A tryptophan in a loop near the N terminus marks this site on a bacterial 4Fe-4S ferredoxin, the target of a 93-residue minibinder.

Target sequence: MAEKLWEGIPRSEIPWYPTINLDLCNGCQSCIDTCPGDVYDWDEALGHPIVARPENCVVYCMGCAKGCPEEAITFPNKDEIVALVKQLRVKYAVS

Starting binder: SPQEYIMFFDDDMLEVIKDLLDLTDKQFDFFKKAYLKAKKIVPELKNAYLYRFEGGYILKSKVGDLYLYEDKNGNFKYAFFKSKKESKDILKN

Here is the predicted structure of the unmutated complex.
């Protein structure tokens, strides 16, 4: 029963992954093409990406958002994630 | 264990990586100095993926990988290897 770890912290507790505004998405698939982490599936019937594996997102990667022509993809604030990781290190410290 | 990237790394990550990875002052000082020196020669390192290996870290870029590690004597070292095979070290301390 091993959890996926990010530097000793459960990856599931680090909310770094894309959010897609489907009202803006034009279905171009550039996000899927550029993702190094295999985060996305494609919904063929509806013609838009699915954030299928959010925990595969490389922490602080925003390549999909930077390449999105409709600016439909957002990420959390980096400083907020840094603050959260600091709290999580206390929680998961060996002490 | 899986060989997944720790994080995407660019210049603004340098200011926070000490806290994100819980580096000692000595580890961070070396990481910063080595990265800044290597980037002057290999600017692609400003858009890289950080990966952990035993003994240190790898910054993986489009053109090659920067290794940052502590050797058996406790000395901090860095070395760069081009992505294309047969490359010798281009940058060493």
């Amino acid at each position: 029963m091993a959890e996926k770890l990010w530097e000793g912290i459960p990856r599931s507790e680090i909310p770094w992954y894309p959010t897609i505004n489907l009202d803006l998405c034009n279905g171009c698939q550039s996000c899927i093409d550029t993702c190094p982490g295999d985060v996305y599936d494609w919904d063929e019937a509806l013609g838009h990406p699915i954030v299928a594996r959010p925990e595969n997102c490389v922490v602080y990667c925003m390549g999909c958002a930077k390449g999105c022509p409709e600016e439909a993809i957002t990420f959390p604030n980096k400083d907020e994630i840094v603050a959260l990781v600091k709290q999580l290190r206390v929680k998961y410290a060996v002490s | 264990s899986p060989q997944e990237y720790i994080m995407f790394f660019d210049d603004d990550m340098l200011e926070v990586i000490k806290d994100l990875l819980d580096l000692t002052d000595k580890q961070f000082d070396f990481f910063k100095k080595a990265y800044l020196k290597a980037k002057k020669i290999v600017p692609e390192l400003k858009n890289a993926y950080l990966y952990r290996f035993e003994g240190g870290y790898i910054l993986k870029s489009k053109v090659g990988d920067l290794y940052l590690y502590e050797d058996k004597n406790g000395n901090f070292k860095y070395a760069f290897f081009k992505s294309k095979k047969e490359s010798k070290d281009i940058l060493k301390n």

The binder's first strand lies against that tryptophan, Trp6, and pairs with the backbone of target Val59. Its first helix meets the target's helical stretch from Lys78 to Arg89, and its second strand reaches target Glu7, Pro36 and Val58. All structures and binding outcomes come from a model's predictions, not from measurements. Each variant is built on and compared with the parent, the best design so far.

## Variant 1: I6L

Binder Ile6, on the first strand, touches target Trp6 and Glu7 and makes a backbone hydrogen bond to Trp6. Scoring of I6L places its predicted binding above the parent's, and it becomes the new parent. Leucine keeps those contacts while binder Met7 gains one with Trp6, perhaps because moving the side-chain branch lets the strand settle better.

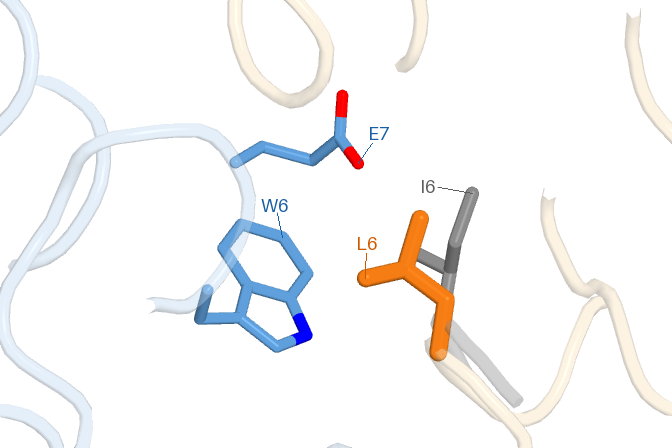
I6L beside target Trp6 and Glu7, with the old side chain gray, the new one orange and target residues blue. These views use one predicted model apiece and draw its polar contacts as dashes; some don't hold up in repeat predictions, and the text doesn't count them.

## Variant 2: L20F

Binder Leu20, on the first helix, rests against target Val82 and Val85, with a backbone hydrogen bond to Arg89. The short version for L20F: weaker predicted binding. The ring reaches target Trp6 and Glu7 but leaves Val82, suggesting a poorer fit against the helix.

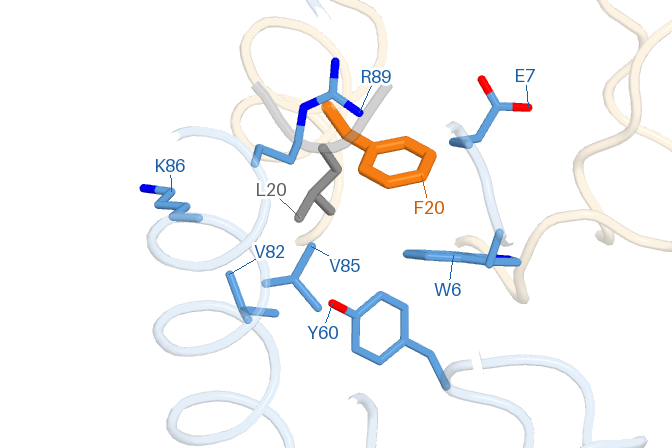
L20F among target Trp6, Glu7, Val82, Val85 and Arg89.

## Variant 3: M7V/Y49H

Binder Met7 touches target Trp6, Val59 and Tyr60, while binder Tyr49, on the second strand, covers Pro36, Val58 and Cys61. Taken as a pair, M7V/Y49H is predicted to bind less tightly than the parent. Valine keeps only Val59, and histidine makes no lasting contact. Lost nonpolar packing probably matters, though neither change can be singled out.

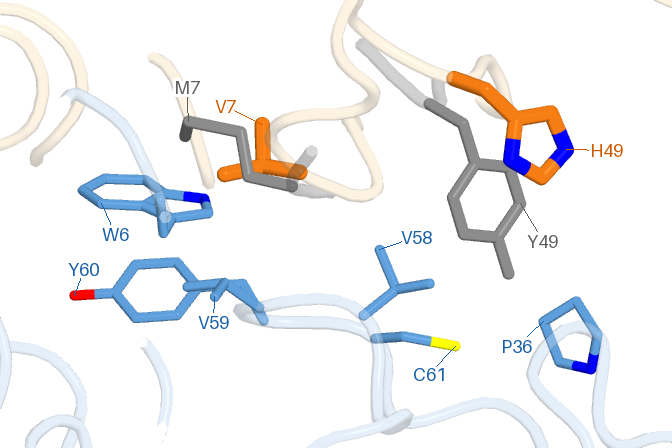
M7V/Y49H with target Trp6, Pro36 and Val58 through Cys61.

## Variant 4: L6M

Binder Leu6 lies against target Trp6 and Glu7. Scoring of L6M puts its modelled binding below the parent's. Methionine preserves the backbone hydrogen bond but stops packing against Trp6, which may account for the drop.

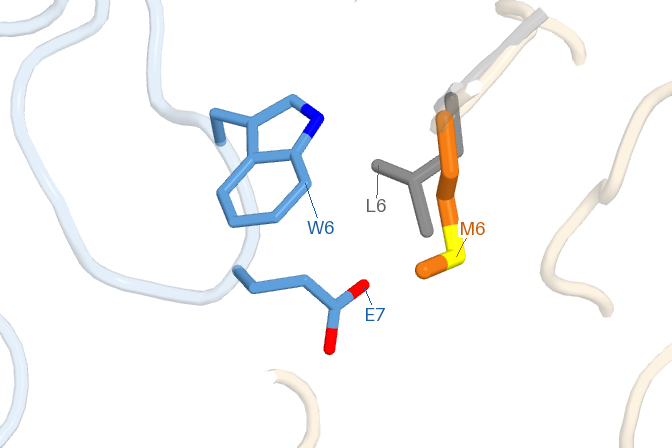
L6M beside target Trp6 and Glu7.

## Variant 5: L21Y

Binder Leu21, at the end of the first helix, contacts target Glu7. In short, L21Y is expected to bind far worse. The model cannot place this binder reliably, so its contacts are unknown, but the ring may be too bulky here.

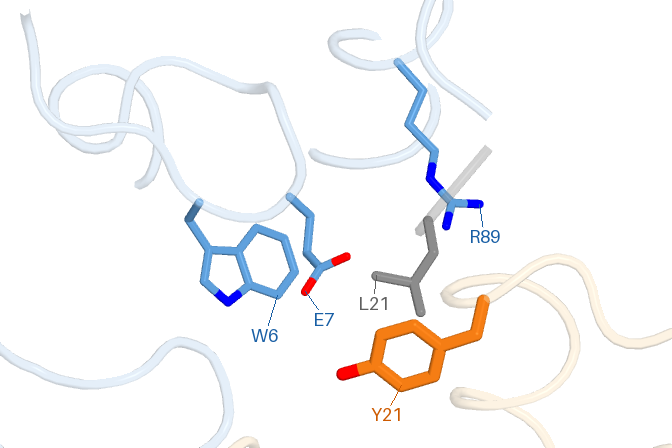
L21Y near target Trp6, Glu7 and Arg89.

## Variant 6: M13E

Binder Met13, on the first helix, leans on target Tyr60 and Lys78. Taken alone, M13E is predicted to bind more tightly than the parent, and it is carried forward. Glutamate forms a salt bridge with Lys78 as binder Asp10 loses its own, and binder Leu20 and Leu21 gain contact with target Trp6. The new charge pair plausibly helps, as may the repacking.

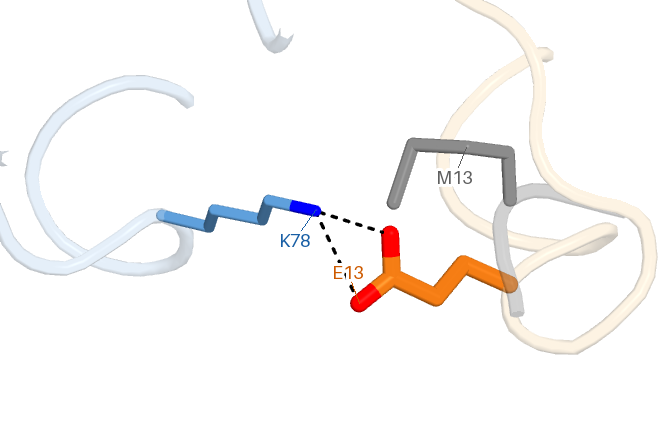
M13E beside target Lys78, with the old binder laid onto the new pose.

## Variant 7: R52Q

Binder Arg52, on the second strand, forms a salt bridge with target Glu7. Scoring ranks R52Q below the parent in predicted binding. Glutamine still hydrogen-bonds to Glu7, but a neutral amide probably cannot replace the charge attraction.

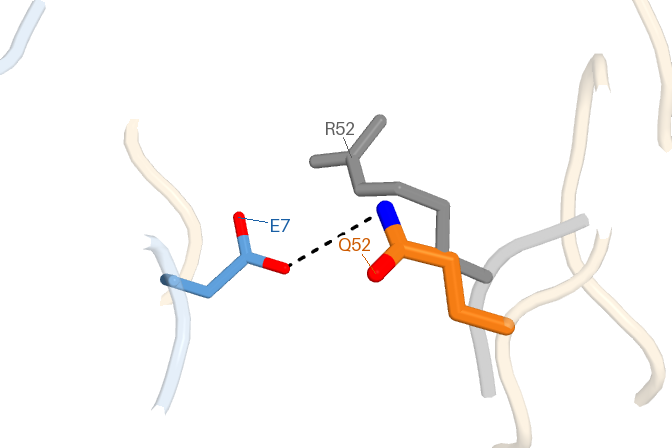
R52Q beside target Glu7.

## Variant 8: L6I

Binder Leu6, against target Trp6 and Glu7, returns to isoleucine. The short version for L6I: worse computed binding. The contacts stay the same and do not explain the result, though it agrees with the first variant.

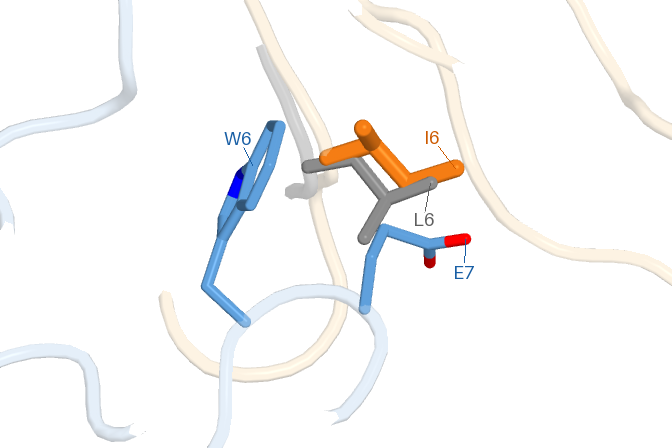
L6I beside target Trp6 and Glu7.

## Variant 9: E15D

Binder Glu15 sits on the first helix with no persistent target contact. On its own, E15D is expected to bind less tightly than the parent. Aspartate makes no stable contact either, so its lower preference for helices is a possible cause.

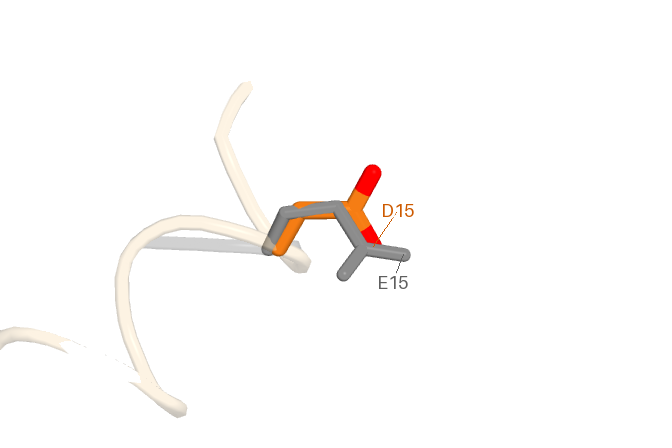
E15D, with no target residue close enough to be drawn.

## Variant 10: L21E

Binder Leu21 now rests on target Trp6. Scoring of L21E places its predicted binding far below the parent's. No dependable bound arrangement emerges. The change presumably removes nonpolar packing and brings a negative charge near target Glu7.

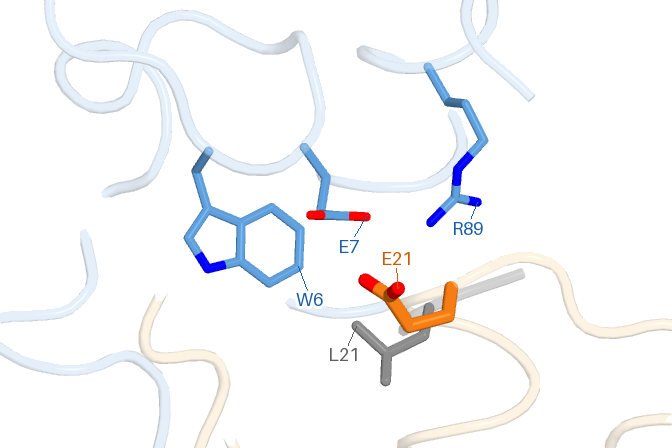
L21E laid onto the earlier design's pose, near target Trp6, Glu7 and Arg89.

## Variant 11: M7F

Binder Met7 touches target Val59 in this parent. In brief, M7F is predicted to bind much worse. The model finds no convincing placement, so a rigid ring may not fit where flexible methionine does.

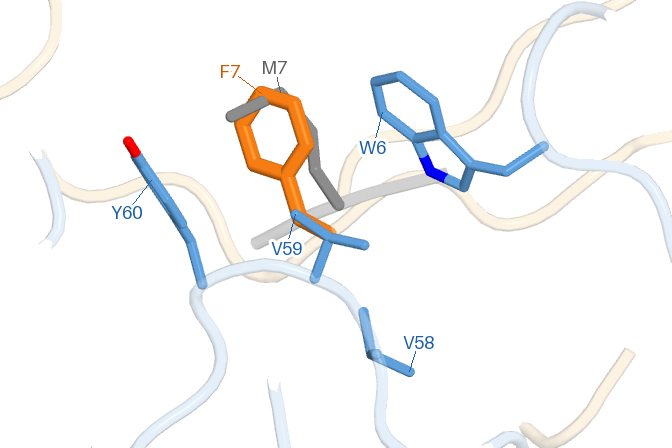
M7F laid onto the earlier design's pose, near target Trp6, Val58, Val59 and Tyr60.

## Variant 12: R52V

Valine replaces binder Arg52, the charge partner of target Glu7. Taken alone, R52V is expected to bind far less tightly than the parent. Valine only grazes Glu7, and binder Leu21 loses target Trp6. Offering neither a charge nor a side-chain hydrogen bond probably makes it costlier than glutamine.

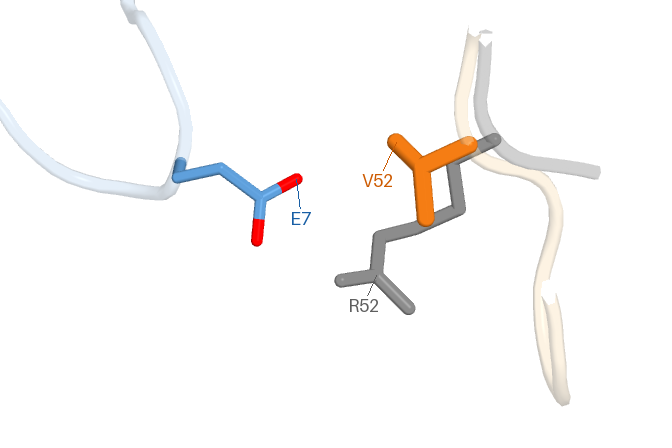
R52V beside target Glu7.

## Variant 13: L6I/F8A

Binder Leu6 contacts target Trp6 and Glu7, while binder Phe8 touches Cys61 and pairs backbone to backbone with Val59. Scoring of L6I/F8A leaves its modelled binding far below the parent's. Both positions keep their contacts, but binder Asp19 loses its salt bridge to target Lys86, and binder Tyr49 leaves Cys61. The drop exceeds that of L6I alone, suggesting that F8A adds a cost here.

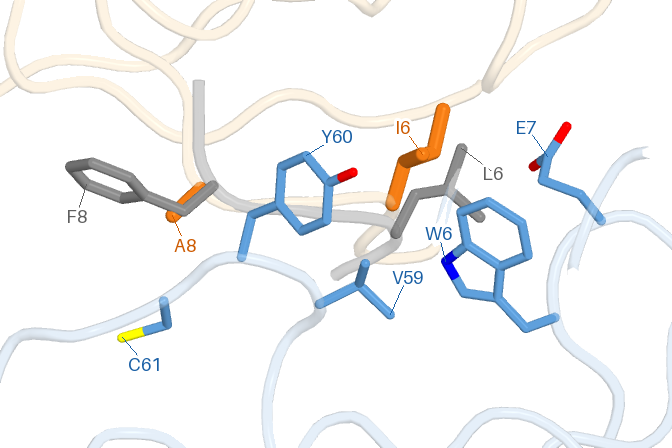
L6I/F8A with target Trp6, Glu7, Val59, Tyr60 and Cys61.

## Variant 14: Y5P/F8A

Binder Tyr5, in the loop before the first strand, touches target Val58, and binder Phe8 meets Val59 and Cys61. The short version for Y5P/F8A: better predicted binding, and both changes are carried forward. Those contacts persist, binder Glu4 gains a salt bridge with target Lys4, and binder Val16 shifts from target Tyr60 to Val82. Proline may stiffen the entry to the strand, but neither change is tested alone.

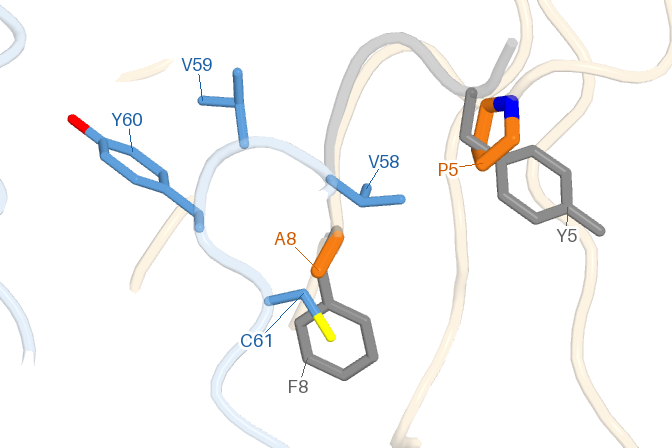
Y5P/F8A along target Val58 through Cys61.

## Variant 15: L6I/D19E

Binder Leu6 sits against target Trp6 and Glu7, and binder Asp19, on the first helix, makes a backbone hydrogen bond to target Arg89. Taken together, L6I/D19E is predicted to bind about as tightly as the parent, which stays. Those contacts remain, and glutamate adds a salt bridge to target Lys86, possibly offsetting the cost of isoleucine.

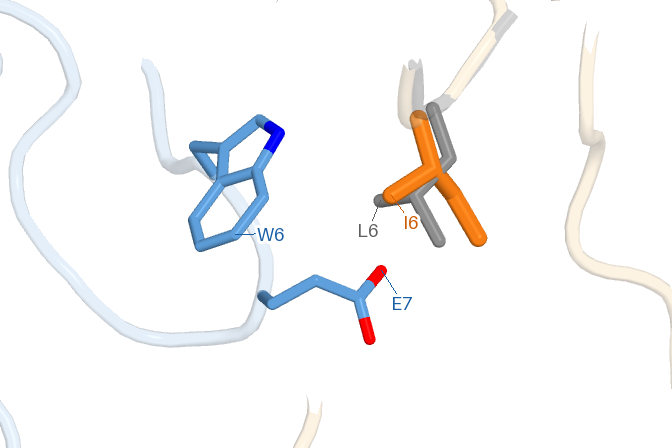
The L6I change beside target Trp6 and Glu7.

## Variant 16: R52Y

Binder Arg52 still pairs with target Glu7. Scoring of R52Y puts its computed binding far below the parent's. Tyrosine holds no consistent target contact, again pointing to the value of the salt bridge.

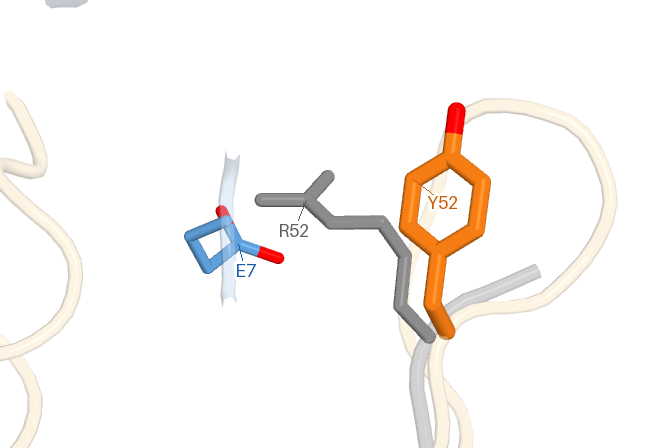
R52Y near target Glu7.

## Variant 17: E4D/L20M

Binder Glu4, in the opening loop, pairs with target Lys4, while binder Leu20 nestles among target Trp6, Tyr60, Val82 and Val85. The short version for E4D/L20M: about the same predicted binding, so the parent stays. The shorter aspartate hardly reaches Lys4, while methionine adds target Ile81. The effects may cancel, or both may be small.

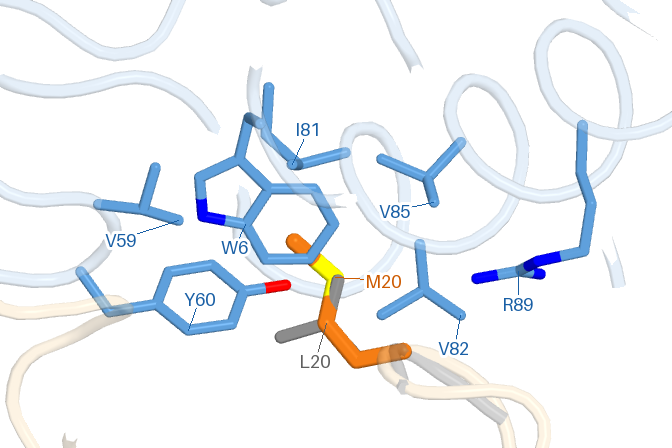
The L20M change among target Trp6, Tyr60, Ile81, Val82 and Val85.

## What the target wants

The best design is variant 14, which carries Y5P/I6L/F8A/M13E and is predicted to bind far better than the start, with a confidently modelled interface.

Final binder: SPQEPLMAFDDDELEVIKDLLDLTDKQFDFFKKAYLKAKKIVPELKNAYLYRFEGGYILKSKVGDLYLYEDKNGNFKYAFFKSKKESKDILKN

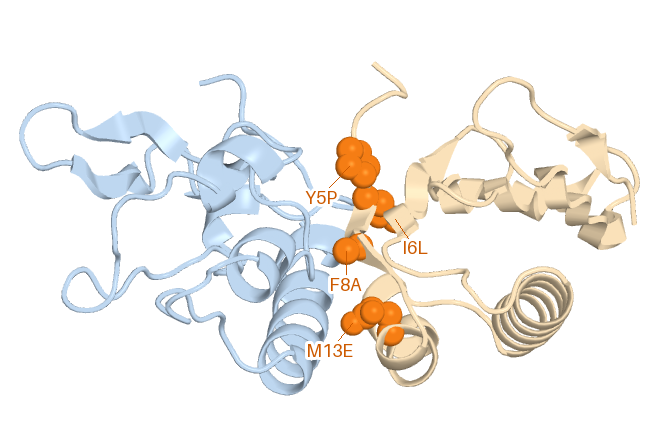
The final complex, with the target pale blue, the binder pale orange and side chains that differ from the start as orange spheres.

The predictions favor a binder strand anchored by backbone hydrogen bonds to target Trp6 and Val59. On that strand, they prefer leucine to isoleucine or methionine at position 6, and methionine to phenylalanine at 7. Binder Ala8 is favored only in its pairing with Pro5. Binder Leu20 and Leu21 supply aliphatic packing around target Trp6, with Leu20 also reaching Val82 and Val85, while binder Tyr49 covers target Pro36, Val58 and Cys61.

Around this nonpolar core, the predictions favor complementary charges: binder Arg52 for target Glu7, binder Glu13 for target Lys78 and, less certainly, binder Glu4 for target Lys4. They disfavor the aromatic rings tried at binder positions 7, 20 and 21, glutamate at 21, aspartate at 15, neutral replacements at 52, and shrinking 7 and 49 together.